# Designing a Binder for the Edge of a Gas Vesicle Protein

The target is a GvpL/GvpF family gas vesicle protein from Streptomyces, or perhaps one domain of it. Proteins of this family are associated with gas vesicles, the hollow protein shells that let some microbes float. The binder is a small protein of 89 residues.

Target sequence: MTVYVYAITGAGHPCRLDGLSGVGADPSGVRTVTADALRAVVSDVREEPRPKRRDLTAHQEVQDRLMADGTALPLRFGYTAPDDDAVRAVLEDRGQEYLAILERLDGSAEFHLRVAQAERRPA

Starting binder: QKLNPRKRVQTFTILGWTAILTRISFFSYEQDLNPYYIDSSGNRQPIDKIFKSSDELISFVEKKLKEELAKDPNLKEMHFLIRWDLRAQ

Predicted complex (target, then binder):
Amino acid sequence: MTVYVYAITGAGHPCRLDGLSGVGADPSGVRTVTADALRAVVSDVREEPRPKRRDLTAHQEVQDRLMADGTALPLRFGYTAPDDDAVRAVLEDRGQEYLAILERLDGSAEFHLRVAQAERRPA
Amino acid sequence: QKLNPRKRVQTFTILGWTAILTRISFFSYEQDLNPYYIDSSGNRQPIDKIFKSSDELISFVEKKLKEELAKDPNLKEMHFLIRWDLRAQ
């Protein structure tokens, strides 16, 4: 059993997770792991998820819910840890850095935008 | 054009150019969070605002594209790292 991590929030984030199934072939729902002032939003998974459409959608739905309700640091698809203690250890070790990132995000999100000359030949 | 900041990927058109807006996911604290664009000379130029609406973002990008095209008419693409306030929607 492995822990899949979607995002990091502050402990004050409401983390309303009802109705979210999470990633995995037999999804177990979405829950939190708290350490100090930080919270990781996670699911239990039997195996490491591949980036299939169903799991990518589930990952995005969790992050979208969190970002709609407050400040969240979204993680890329595929972040796993062996257990909750490993997750707590990361939150404790990097706690000040994550808190600074969350404060800087302040309810915003970052985007890459690529603008390229449109293809007009053989139209 | 009405962009939605909650979409992970969006494609749209600006001055006849194709634009792809992708929400960034972070893996670690090492990610640089300072917004910027790459000018026609290849240099990073800071962006000192957090966008609050689709119109504000489109207008900014349109302006920068026009400015950089005036400097280099052979410009084929531009890259931006932007921040958009989700609470403002």
């Amino acid at each position: 059993m492995t822990v899949y991590v979607y995002a990091i929030t502050g402990a004050g984030h409401p983390c309303r997770l009802d109705g979210l199934s999470g990633v995995g072939a037999d999804p177990s729902g979405v829950r939190t792991v708290t350490a100090d002032a930080l919270r990781a939003v996670v699911s239990d998974v039997r195996e490491e998820p591949r980036p299939k459409r169903r799991d990518l959608t589930a990952h995005q739905e969790v992050q979208d819910r969190l970002m709609a309700d407050g400040t969240a640091l979204p993680l890329r698809f595929g972040y796993t840890a062996p257990d909750d203690d490993a997750v707590r250890a990361v939150l404790e070790d990097r706690g000040q850095e994550y808190l600074a990132i969350l404060e800087r995000l302040d309810g915003s999100a970052e985007f890459h935008l690529r603008v390229a000359q449109a293809e007009r030949r053989p139209a | 054009q009405k962009l939605n900041p909650r979409k992970r990927v969006q494609t749209f058109t600006i001055l006849g150019w194709t634009a792809i807006l992708t929400r960034i996911s972070f893996f670690s604290y090492e990610q640089d969070l300072n917004p910027y664009y790459i000018d026609s000379s290849g240099n990073r130029q800071p962006i000192d605002k957090i966008f609050k609406s689709s119109d504000e973002l489109i207008s900014f990008v349109e302006k920068k594209l026009k400015e950089e095209l005036a400097k280099d008419p052979n410009l084929k693409e531009m890259h931006f790292l932007i921040r958009w306030d989700l609470r403002a929607q």

The site poses a mixed chemical problem. Its center is a target strand running from Ser108 to Ala116, and two binder strands pair with it backbone to backbone: strand 2 (around Trp17 to Arg23) and strand 5 (around Glu77 to Trp84). Along that strand, greasy target residues (Phe111, Leu113, Val115) alternate with polar or charged ones (Glu110, His112, Arg114). Around it lie helices carrying Asp64, Arg94, Glu97 and Arg104, and a loop from Leu73 to Arg76. A binder has to cover the grease, answer the charges and keep the strand pairing, all at once.

Everything here is computed, not measured: the structures are models, and so is each verdict on whether a mutation raises, lowers or preserves binding. Each mutant is compared with the working design, meaning the best one so far.

1. The first mutation is Ile82→Lys, in the middle of binder strand 5. Modeling suggests that, upon this change, the binder loses affinity for the target. In the starting design, Ile82 pairs with the backbone of the target's Phe111 and covers its side chain. With Lys82, the model no longer places this residue reliably against the target. A likely reason is that a charged side chain is a poor partner for an aromatic one that had a greasy neighbor. The working design keeps Ile82.

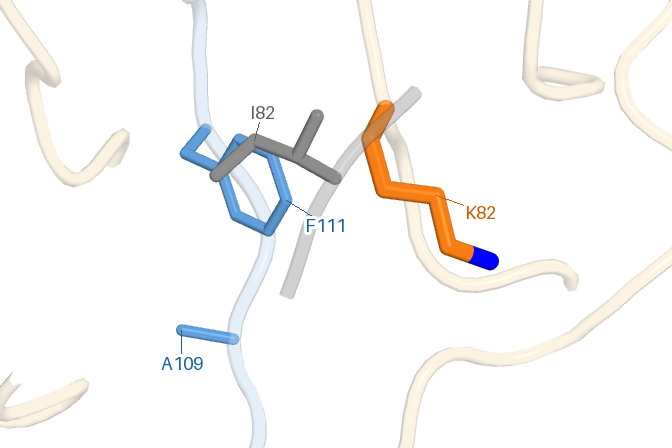
Ile82→Lys beside the target's Ala109 and Phe111, with the old side chain in gray, the new one in orange and the target's residues in blue. Only one of the repeated predictions is pictured each time, with dashes for its possible hydrogen bonds; the text counts only contacts that most of the models share.

2. Next come Arg8→Lys + Ile20→Tyr + Phe27→Met + Glu77→Tyr, spread over two loops and two strands. Together they seem to diminish affinity, by prediction. Lys8 swaps a contact with the target's Gln60 for a hydrogen bond to Gln63, Tyr20 keeps its backbone pairing with Arg114, and Met27 still covers Arg76 and Tyr79. Tyr77, however, gives up Glu77's salt bridge with Arg114, and the binder's Arg23 loses its own with Asp64. Fewer charge pairs may explain the drop, though the four mutations can't be separated. None is carried forward.

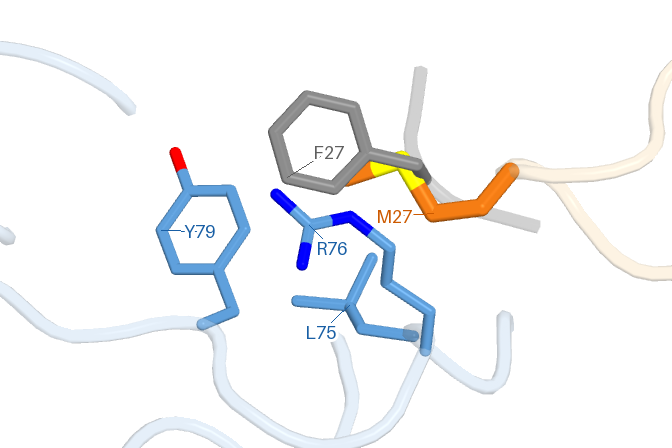
Phe27→Met, one of four mutations in this mutant, near the target's Leu75, Arg76 and Tyr79.

3. Tyr29→Asp changes a loop residue that rests against the target's Arg94. Think of it as a neutral mutation for predicted binding. Asp29 has only a faint contact with Arg94, so the tyrosine's coverage is mostly gone. The opposite charge near an arginine may make up for some of that, but the contacts don't settle it. With no gain to keep, the working design stays as it was, with Tyr29.

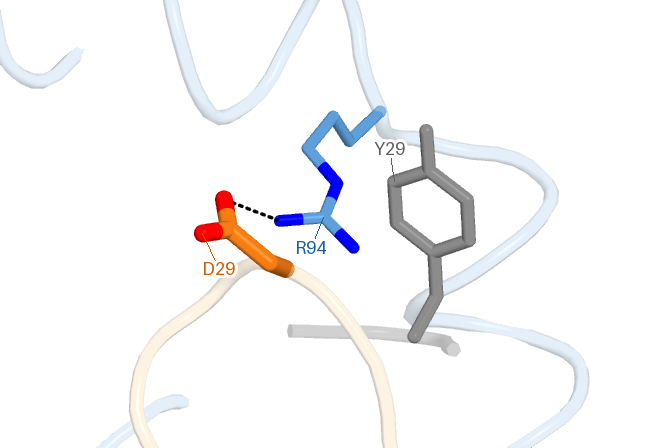
Tyr29→Asp near the target's Arg94, with the old binder laid onto the new pose.

4. Phe27→Arg + Leu86→Pro alters two loops. Against the working design, this mutant loses on predicted affinity. Phe27 covers the target's Arg76 and Tyr79; Arg27 reaches only Arg76, and brings a second positive charge close to it. Leu86 sits over Met67 and Ala109 and forms a backbone hydrogen bond with Gly107; Pro86 touches Ser108 instead and loses that bond. Like charges and a missing hydrogen bond both plausibly cost something, but the pair doesn't show which matters more. Both mutations are dropped.

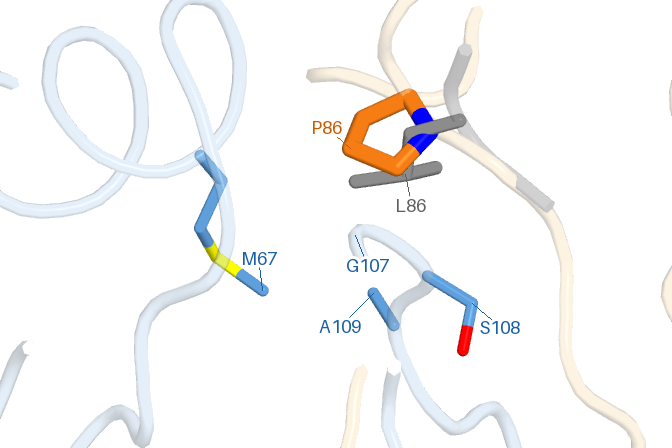
Leu86→Pro, made together with Phe27→Arg, near the target's Met67, Gly107, Ser108 and Ala109.

5. Ile24→His + Ile50→Leu + Phe80→Asn + Trp84→Tyr touches two loops and strand 5. All told, this mutant is predicted to bind the target more strongly. His24 keeps its backbone pairing with Glu110, and Tyr84 keeps both its pairing with Ala109 and its contact with Phe111. Asn80 still pairs with Leu113 but no longer reaches Val115, while residue 50 lies at the fringe either way. A polar histidine may suit the acidic Glu110 better than isoleucine does, but the contacts don't show which mutation helps. All four are carried forward.

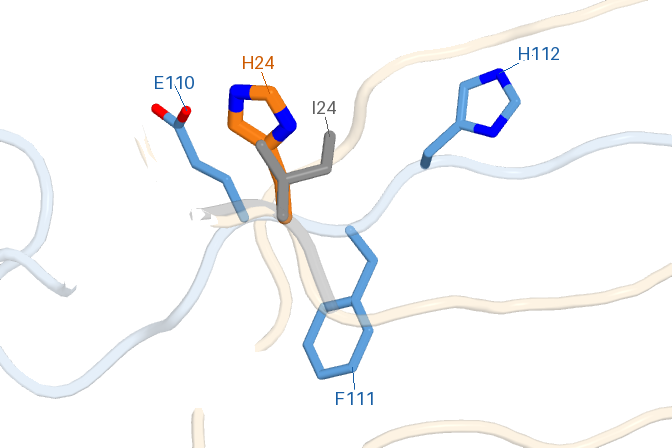
Ile24→His, one of four mutations in this mutant, near the target's Glu110, Phe111 and His112.

6. Ala19→Thr + Gln31→Tyr adds bulk in strand 2 and in a loop. Modeling suggests that, upon these changes, the binder loses affinity for the target. Yet Thr19 makes fuller contact with the target's Leu113 and Val115 than Ala19 did, and Tyr31 reaches Ile101, where Gln31 only grazed Arg94 and Glu97. The one recorded loss is the binder's Phe12 leaving Leu113. These contacts don't explain the result, and the working design is unchanged.

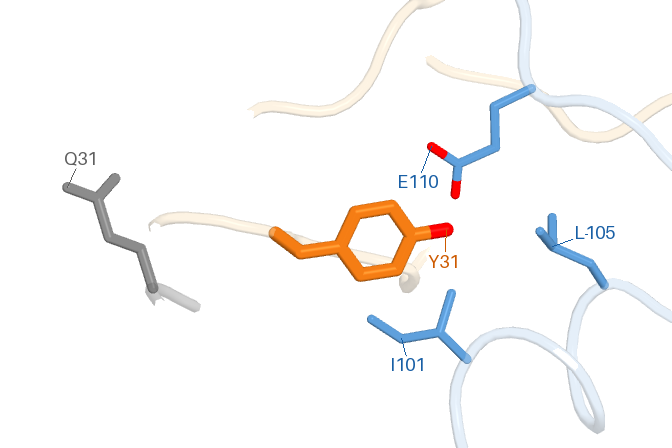
Gln31→Tyr, made together with Ala19→Thr, near the target's Ile101, Leu105 and Glu110, with the old binder laid onto the new pose.

7. Arg6→Asn + His24→Ile + Glu30→Asp + Leu81→Tyr combines three loop mutations with one in strand 5. Together they seem to diminish predicted affinity, and by a wide margin. Before the change, His24 pairs with Glu110, Glu30's backbone bonds to Arg94, and Leu81 covers Phe111 and His112. Afterwards the model can't place any of the four residues dependably on the target. Ile24 alone is an unlikely culprit, since the starting design carried it in a well-defined complex. The cause stays open, and all four mutations are discarded.

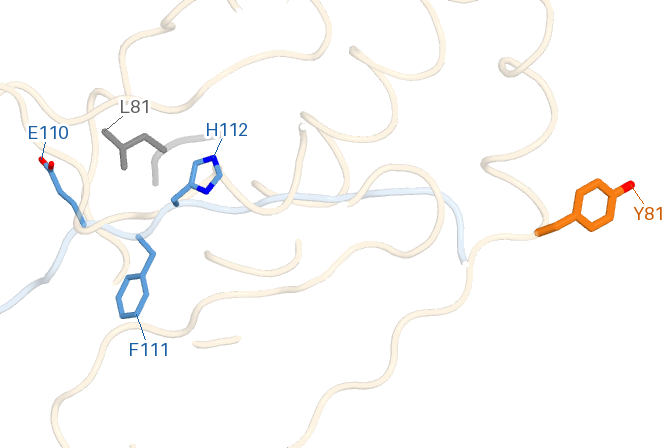
Leu81→Tyr, one of four mutations in this mutant, near the target's Glu110, Phe111 and His112, with the mutant laid onto the earlier design's pose.

8. Asn34→Glu + Asn80→Phe changes a loop residue and returns strand 5 to its original phenylalanine. Think of the pair as an upgrade to predicted binding. Asn80 pairs with Leu113 and covers only that residue; Phe80 keeps the pairing and covers Val115 too, a natural match of grease with grease. Glu34 has no lasting contact of its own, but nearby Asp32 now forms a salt bridge with the target's Arg104. The two mutations aren't separated here, and both join the working design.

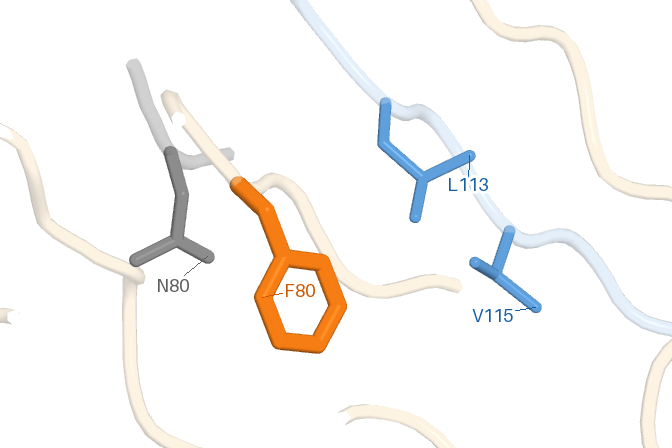
Asn80→Phe, made together with Asn34→Glu, near the target's Leu113 and Val115.

9. Leu21→Ile + Leu81→Trp falls on the two pairing strands. Against the working design, this mutant loses heavily on predicted affinity. On paper little moves: Ile21 still covers the target's Phe111 and Leu113, and Trp81 still lies against His112. Elsewhere, Phe12 leaves Leu113, and His24 loses its hydrogen bond to His112. Those losses look too small to account for so large a drop, so the reason remains unclear. Leu21 and Leu81 stay.

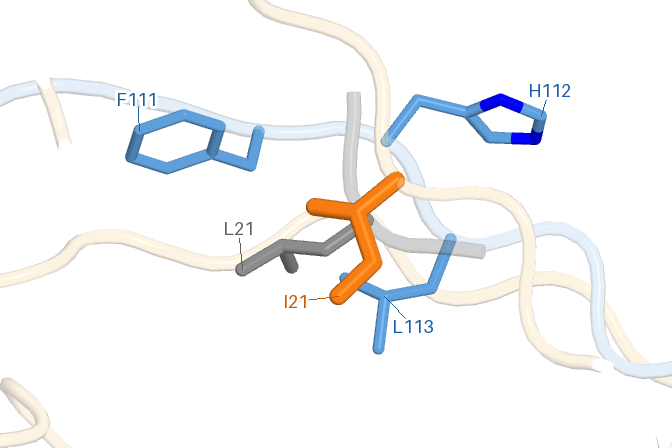
Leu21→Ile, made together with Leu81→Trp, near the target's Phe111, His112 and Leu113.

10. Ser28→Asp + Asp85→Arg places a negative charge in a loop and swaps negative for positive at the end of strand 5. All told, this mutant is predicted to bind the target more weakly. Residue 28 stays against Tyr79, but its backbone hydrogen bond moves from Tyr98 to Arg94. Arg85 grazes Gly107 and Ser108 just as Asp85 did. Farther off, Arg87 loses its hydrogen bond to the backbone of Asp106. No single contact change accounts for the result, and neither mutation is kept.

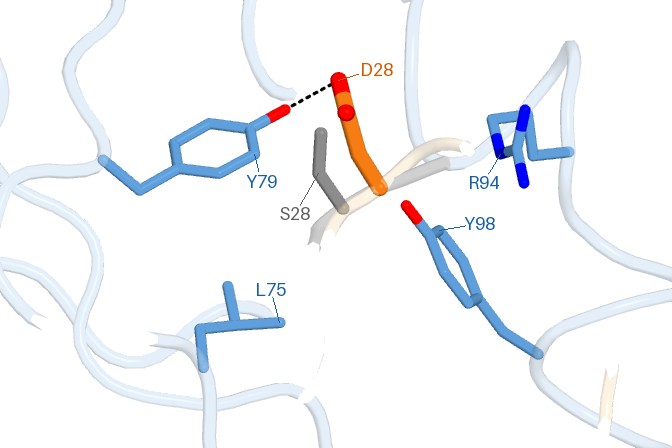
Ser28→Asp, made together with Asp85→Arg, near the target's Leu75, Tyr79, Arg94 and Tyr98.

11. Arg8→Lys + Leu86→Lys puts lysines in two loops. Modeling suggests that, upon these changes, the binder loses a great deal of affinity for the target. Lys8 trades its contact with Gln60 for a salt bridge with Asp64. Lys86 keeps the backbone bond with Gly107, but loses the touch of Met67 and Phe111 that Leu86 had. A charged side chain probably suits those greasy neighbors poorly, though Lys8 may contribute as well. The working design keeps Arg8 and Leu86.

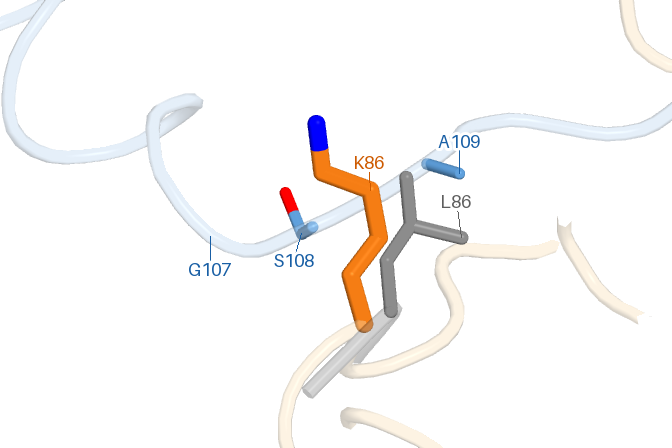
Leu86→Lys, made together with Arg8→Lys, near the target's Gly107, Ser108 and Ala109, with the old binder laid onto the new pose.

12. Leu33→His is a lone mutation in the loop facing the target's Arg104 and Glu110. It seems to enhance predicted affinity. Leu33 offers only a backbone hydrogen bond to Glu110. His33 forms a hydrogen bond to Glu110 and a backbone one to Arg104. The binder's Arg83 gives up its salt bridge with Glu110 in the same model, so the exchange isn't free. Still, a polar side chain is a sensible partner for an acidic one, and here no other mutation shares the credit. His33 joins the working design.

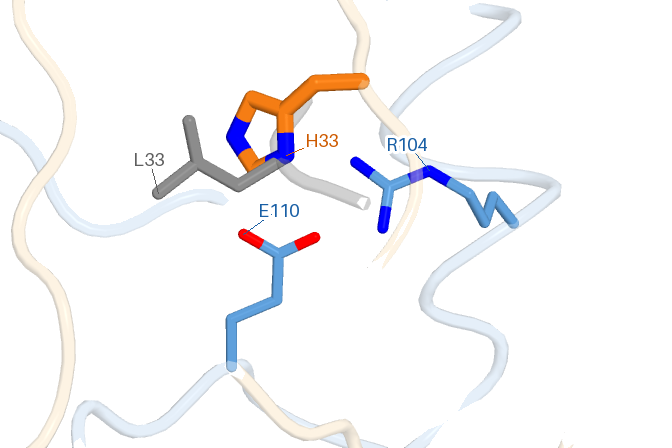
Leu33→His near the target's Arg104 and Glu110.

13. Trp17→Phe + Glu30→Asp trims one side chain in strand 2 and another in a loop. Think of the pair as a downgrade to predicted binding. Phe17 still touches Val115, Ala116 and Gln117, the same three target residues as Trp17, and Asp30 keeps its backbone hydrogen bond to Arg94. Phenylalanine is smaller than tryptophan, so it may cover less of that surface, but the listed contacts don't prove it. Trp17 and Glu30 remain.

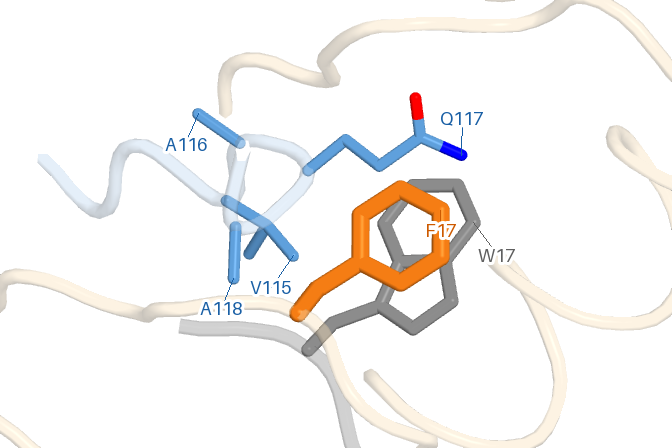
Trp17→Phe, made together with Glu30→Asp, near the target's Val115, Ala116, Gln117 and Ala118.

14. Trp17→Arg + Phe26→Asn + His33→Leu + Leu81→Tyr hits both strands and two loop positions. Against the working design, this mutant loses by a large margin on predicted affinity. Arg17 and Tyr81 touch the same target residues as before. Asn26 loses everything Phe26 had: cover over Leu73, Pro74 and Ile101, and backbone pairing with Pro74 and Arg76. Leu33 no longer bonds to Glu110. The loss of Phe26's greasy contacts is a plausible part of the damage, but four mutations share the blame. None is kept.

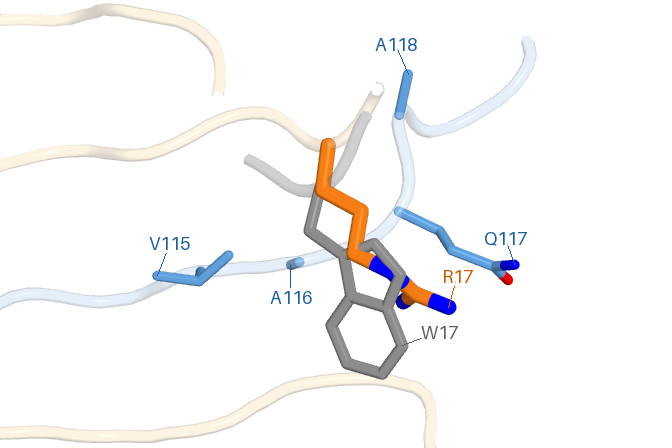
Trp17→Arg, one of four mutations in this mutant, near the target's Val115, Ala116, Gln117 and Ala118.

15. Phe80→Glu tests the middle of strand 5 alone. All told, this mutant is predicted to bind the target far more weakly. Glu80 keeps the backbone pairing with Leu113 and still touches it, but it no longer reaches Val115. Putting a negative charge beside these greasy residues likely explains much of the drop. Backbone hydrogen bonds from Tyr29 and Glu30 to the target's Arg94 vanish too. Phe80 stays in the working design.

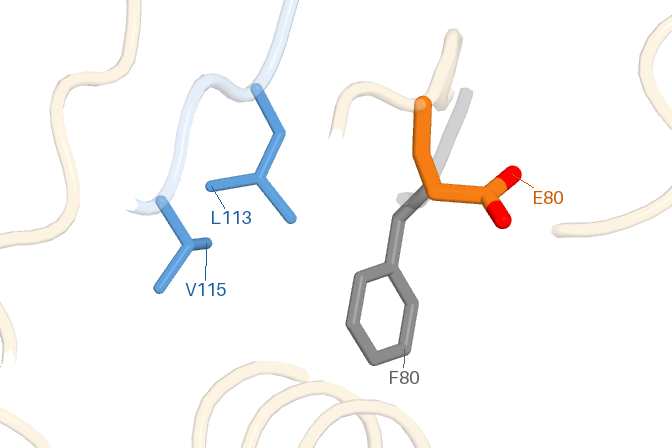
Phe80→Glu near the target's Leu113 and Val115.

16. Asp32→Lys reverses a charge in the loop beside the target's Arg104. Modeling suggests that, upon this mutation, the binder loses much of its affinity for the target. Asp32 forms a salt bridge with Arg104, touches Ile101 and bonds through its backbone to Glu97. Lys32 turns to Glu97 and makes a salt bridge there, while Glu34 picks up Arg104. Even with both charges answered, the swap is predicted to cost a lot, perhaps because a lysine near Arg104 sets like charges against each other. Asp32 stays.

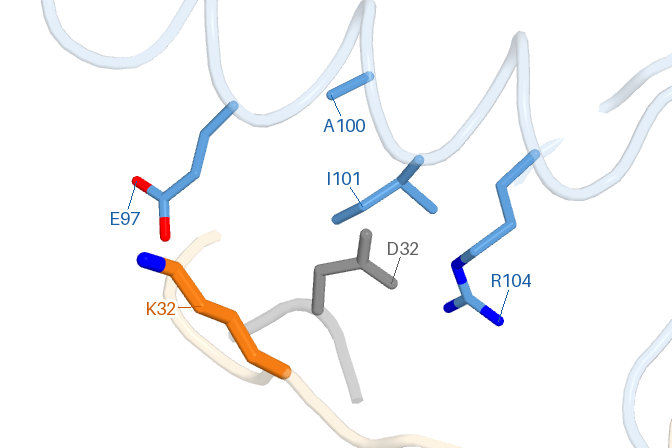
Asp32→Lys near the target's Glu97, Ala100, Ile101 and Arg104.

17. Ser28→Leu makes a small polar loop residue larger and greasy. It seems to leave predicted affinity intact. Ser28 lies against Tyr79, with backbone hydrogen bonds to Arg94 and Tyr98. Leu28 adds contacts with Leu75 and Val90 but keeps only the bond to Tyr98. The extra greasy contact may roughly offset the lost hydrogen bond. As a tie, it isn't adopted, and Ser28 remains.

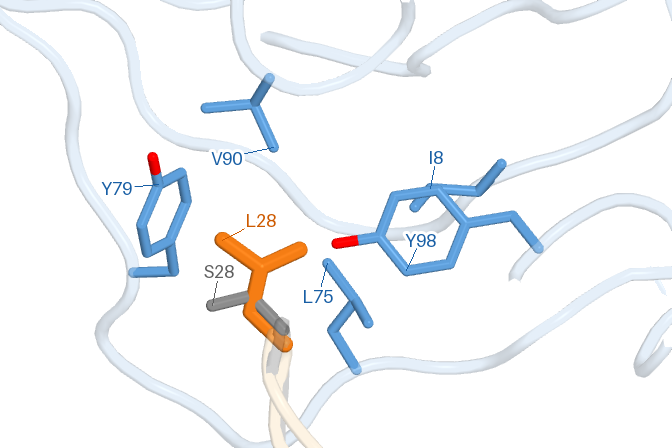
Ser28→Leu near the target's Ile8, Leu75, Tyr79, Val90 and Tyr98.

18. Phe26→Met + Ser28→Thr + Leu50→Ala + Leu81→Phe covers three loop positions and one in strand 5. Think of the set as a severe downgrade to predicted binding. Met26 keeps its backbone pairing and touches Leu73, but leaves Pro74 and Ile101. Thr28 loses both backbone hydrogen bonds and most of its contact with Tyr79. Phe81 actually gains Glu110 and Phe111, and residue 50 is still marginal. Weaker hold in the loop around residues 26 to 28 may be the reason, but the mutations aren't isolated. All are dropped.

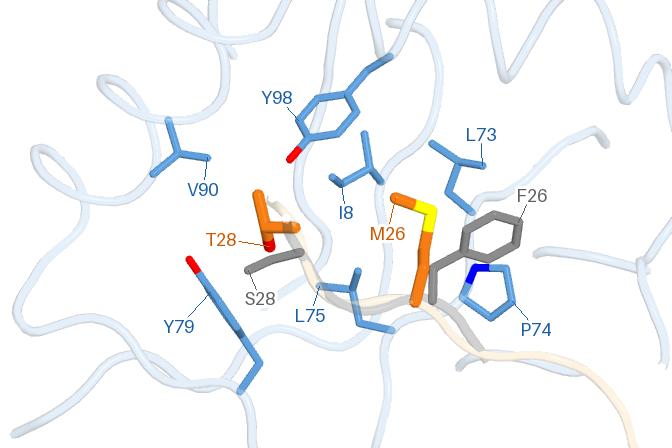
Phe26→Met and Ser28→Thr, two of four mutations in this mutant, near the target's Ile8, Leu73, Pro74, Leu75, Tyr79, Val90 and Tyr98.

19. Phe12→Tyr + Phe27→Leu + Phe80→Met + Ile82→His replaces four greasy residues, three of them in strands. Against the working design, this mutant loses heavily on predicted affinity. Tyr12 has no stable contact where Phe12 covered Leu113, and Met80 gives up Val115. Leu27 still rests on Arg76. His82 even adds a hydrogen bond to the backbone of Phe111. Less greasy cover over Leu113 and Val115 is a reasonable suspect, though no mutation can be singled out. The working design stands.

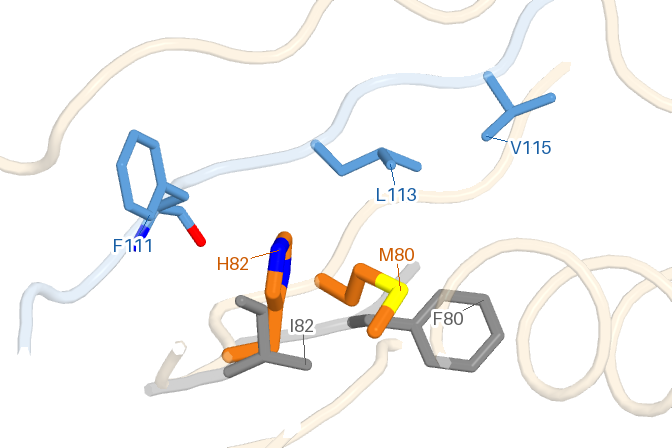
Phe80→Met and Ile82→His, two of four mutations in this mutant, near the target's Phe111, Leu113 and Val115.

The overall best is therefore the mutant that brought in His33. It differs from the start by Ile24→His + Leu33→His + Asn34→Glu + Ile50→Leu + Trp84→Tyr, with Phe80 back in its original place, and it is predicted to bind far better than the starting design.

Final design: QKLNPRKRVQTFTILGWTAILTRHSFFSYEQDHEPYYIDSSGNRQPIDKLFKSSDELISFVEKKLKEELAKDPNLKEMHFLIRYDLRAQ

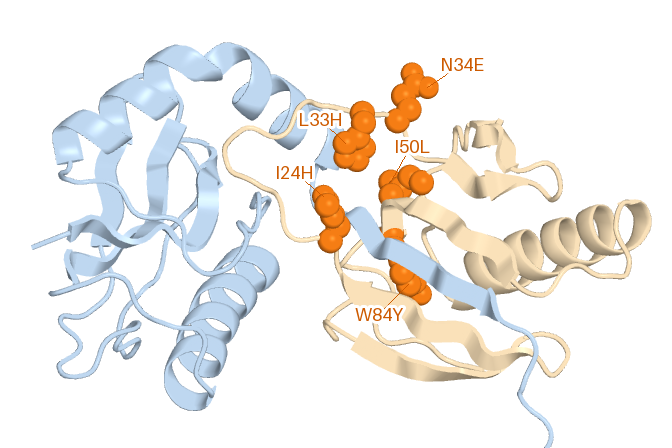
The whole final complex, with the target in pale blue, the binder in pale orange and the side chains that differ from the start as orange spheres.

What does this target want from a binder? First, the predictions favor greasy side chains on strand 5, facing the target's Phe111, Leu113 and Val115. Position 80 is the clearest case: Phe80→Glu alone is predicted to be very costly, and methionine appears only in a losing set. Asparagine did sit there in one improved mutant, so phenylalanine is favored rather than essential. At position 82, isoleucine is favored and lysine alone is predicted to hurt. Leu86, Phe12 and Trp17 point the same way, but their replacements were always tried in company.

Second, the predictions favor polar and charged residues where the target is charged. Asp32 opposite Arg104 should stay acidic, since lysine there is predicted to be very harmful. His33 facing Glu110 is the one gain that belongs to a single mutation. His24, also beside Glu110, arrived in a winning group, so its share is uncertain. Glu77, which pairs with Arg114, and Arg8 look worth keeping, on weaker evidence, because their replacements were only tested in losing groups.

Third, the loop from Phe26 to Tyr29 deserves care. Phe26 covers Leu73, Pro74 and Ile101, and both mutants that replace it are predicted to be much worse, though each carries other mutations. Position 28 accepts leucine as readily as serine, and position 29 accepts aspartate as readily as tyrosine, so these are places to vary for other reasons. Above all, avoid charges against the greasy face of the target's strand and positive charge beside Arg104. And treat contact lists with caution: several mutants here keep nearly all their contacts and are still predicted to bind worse.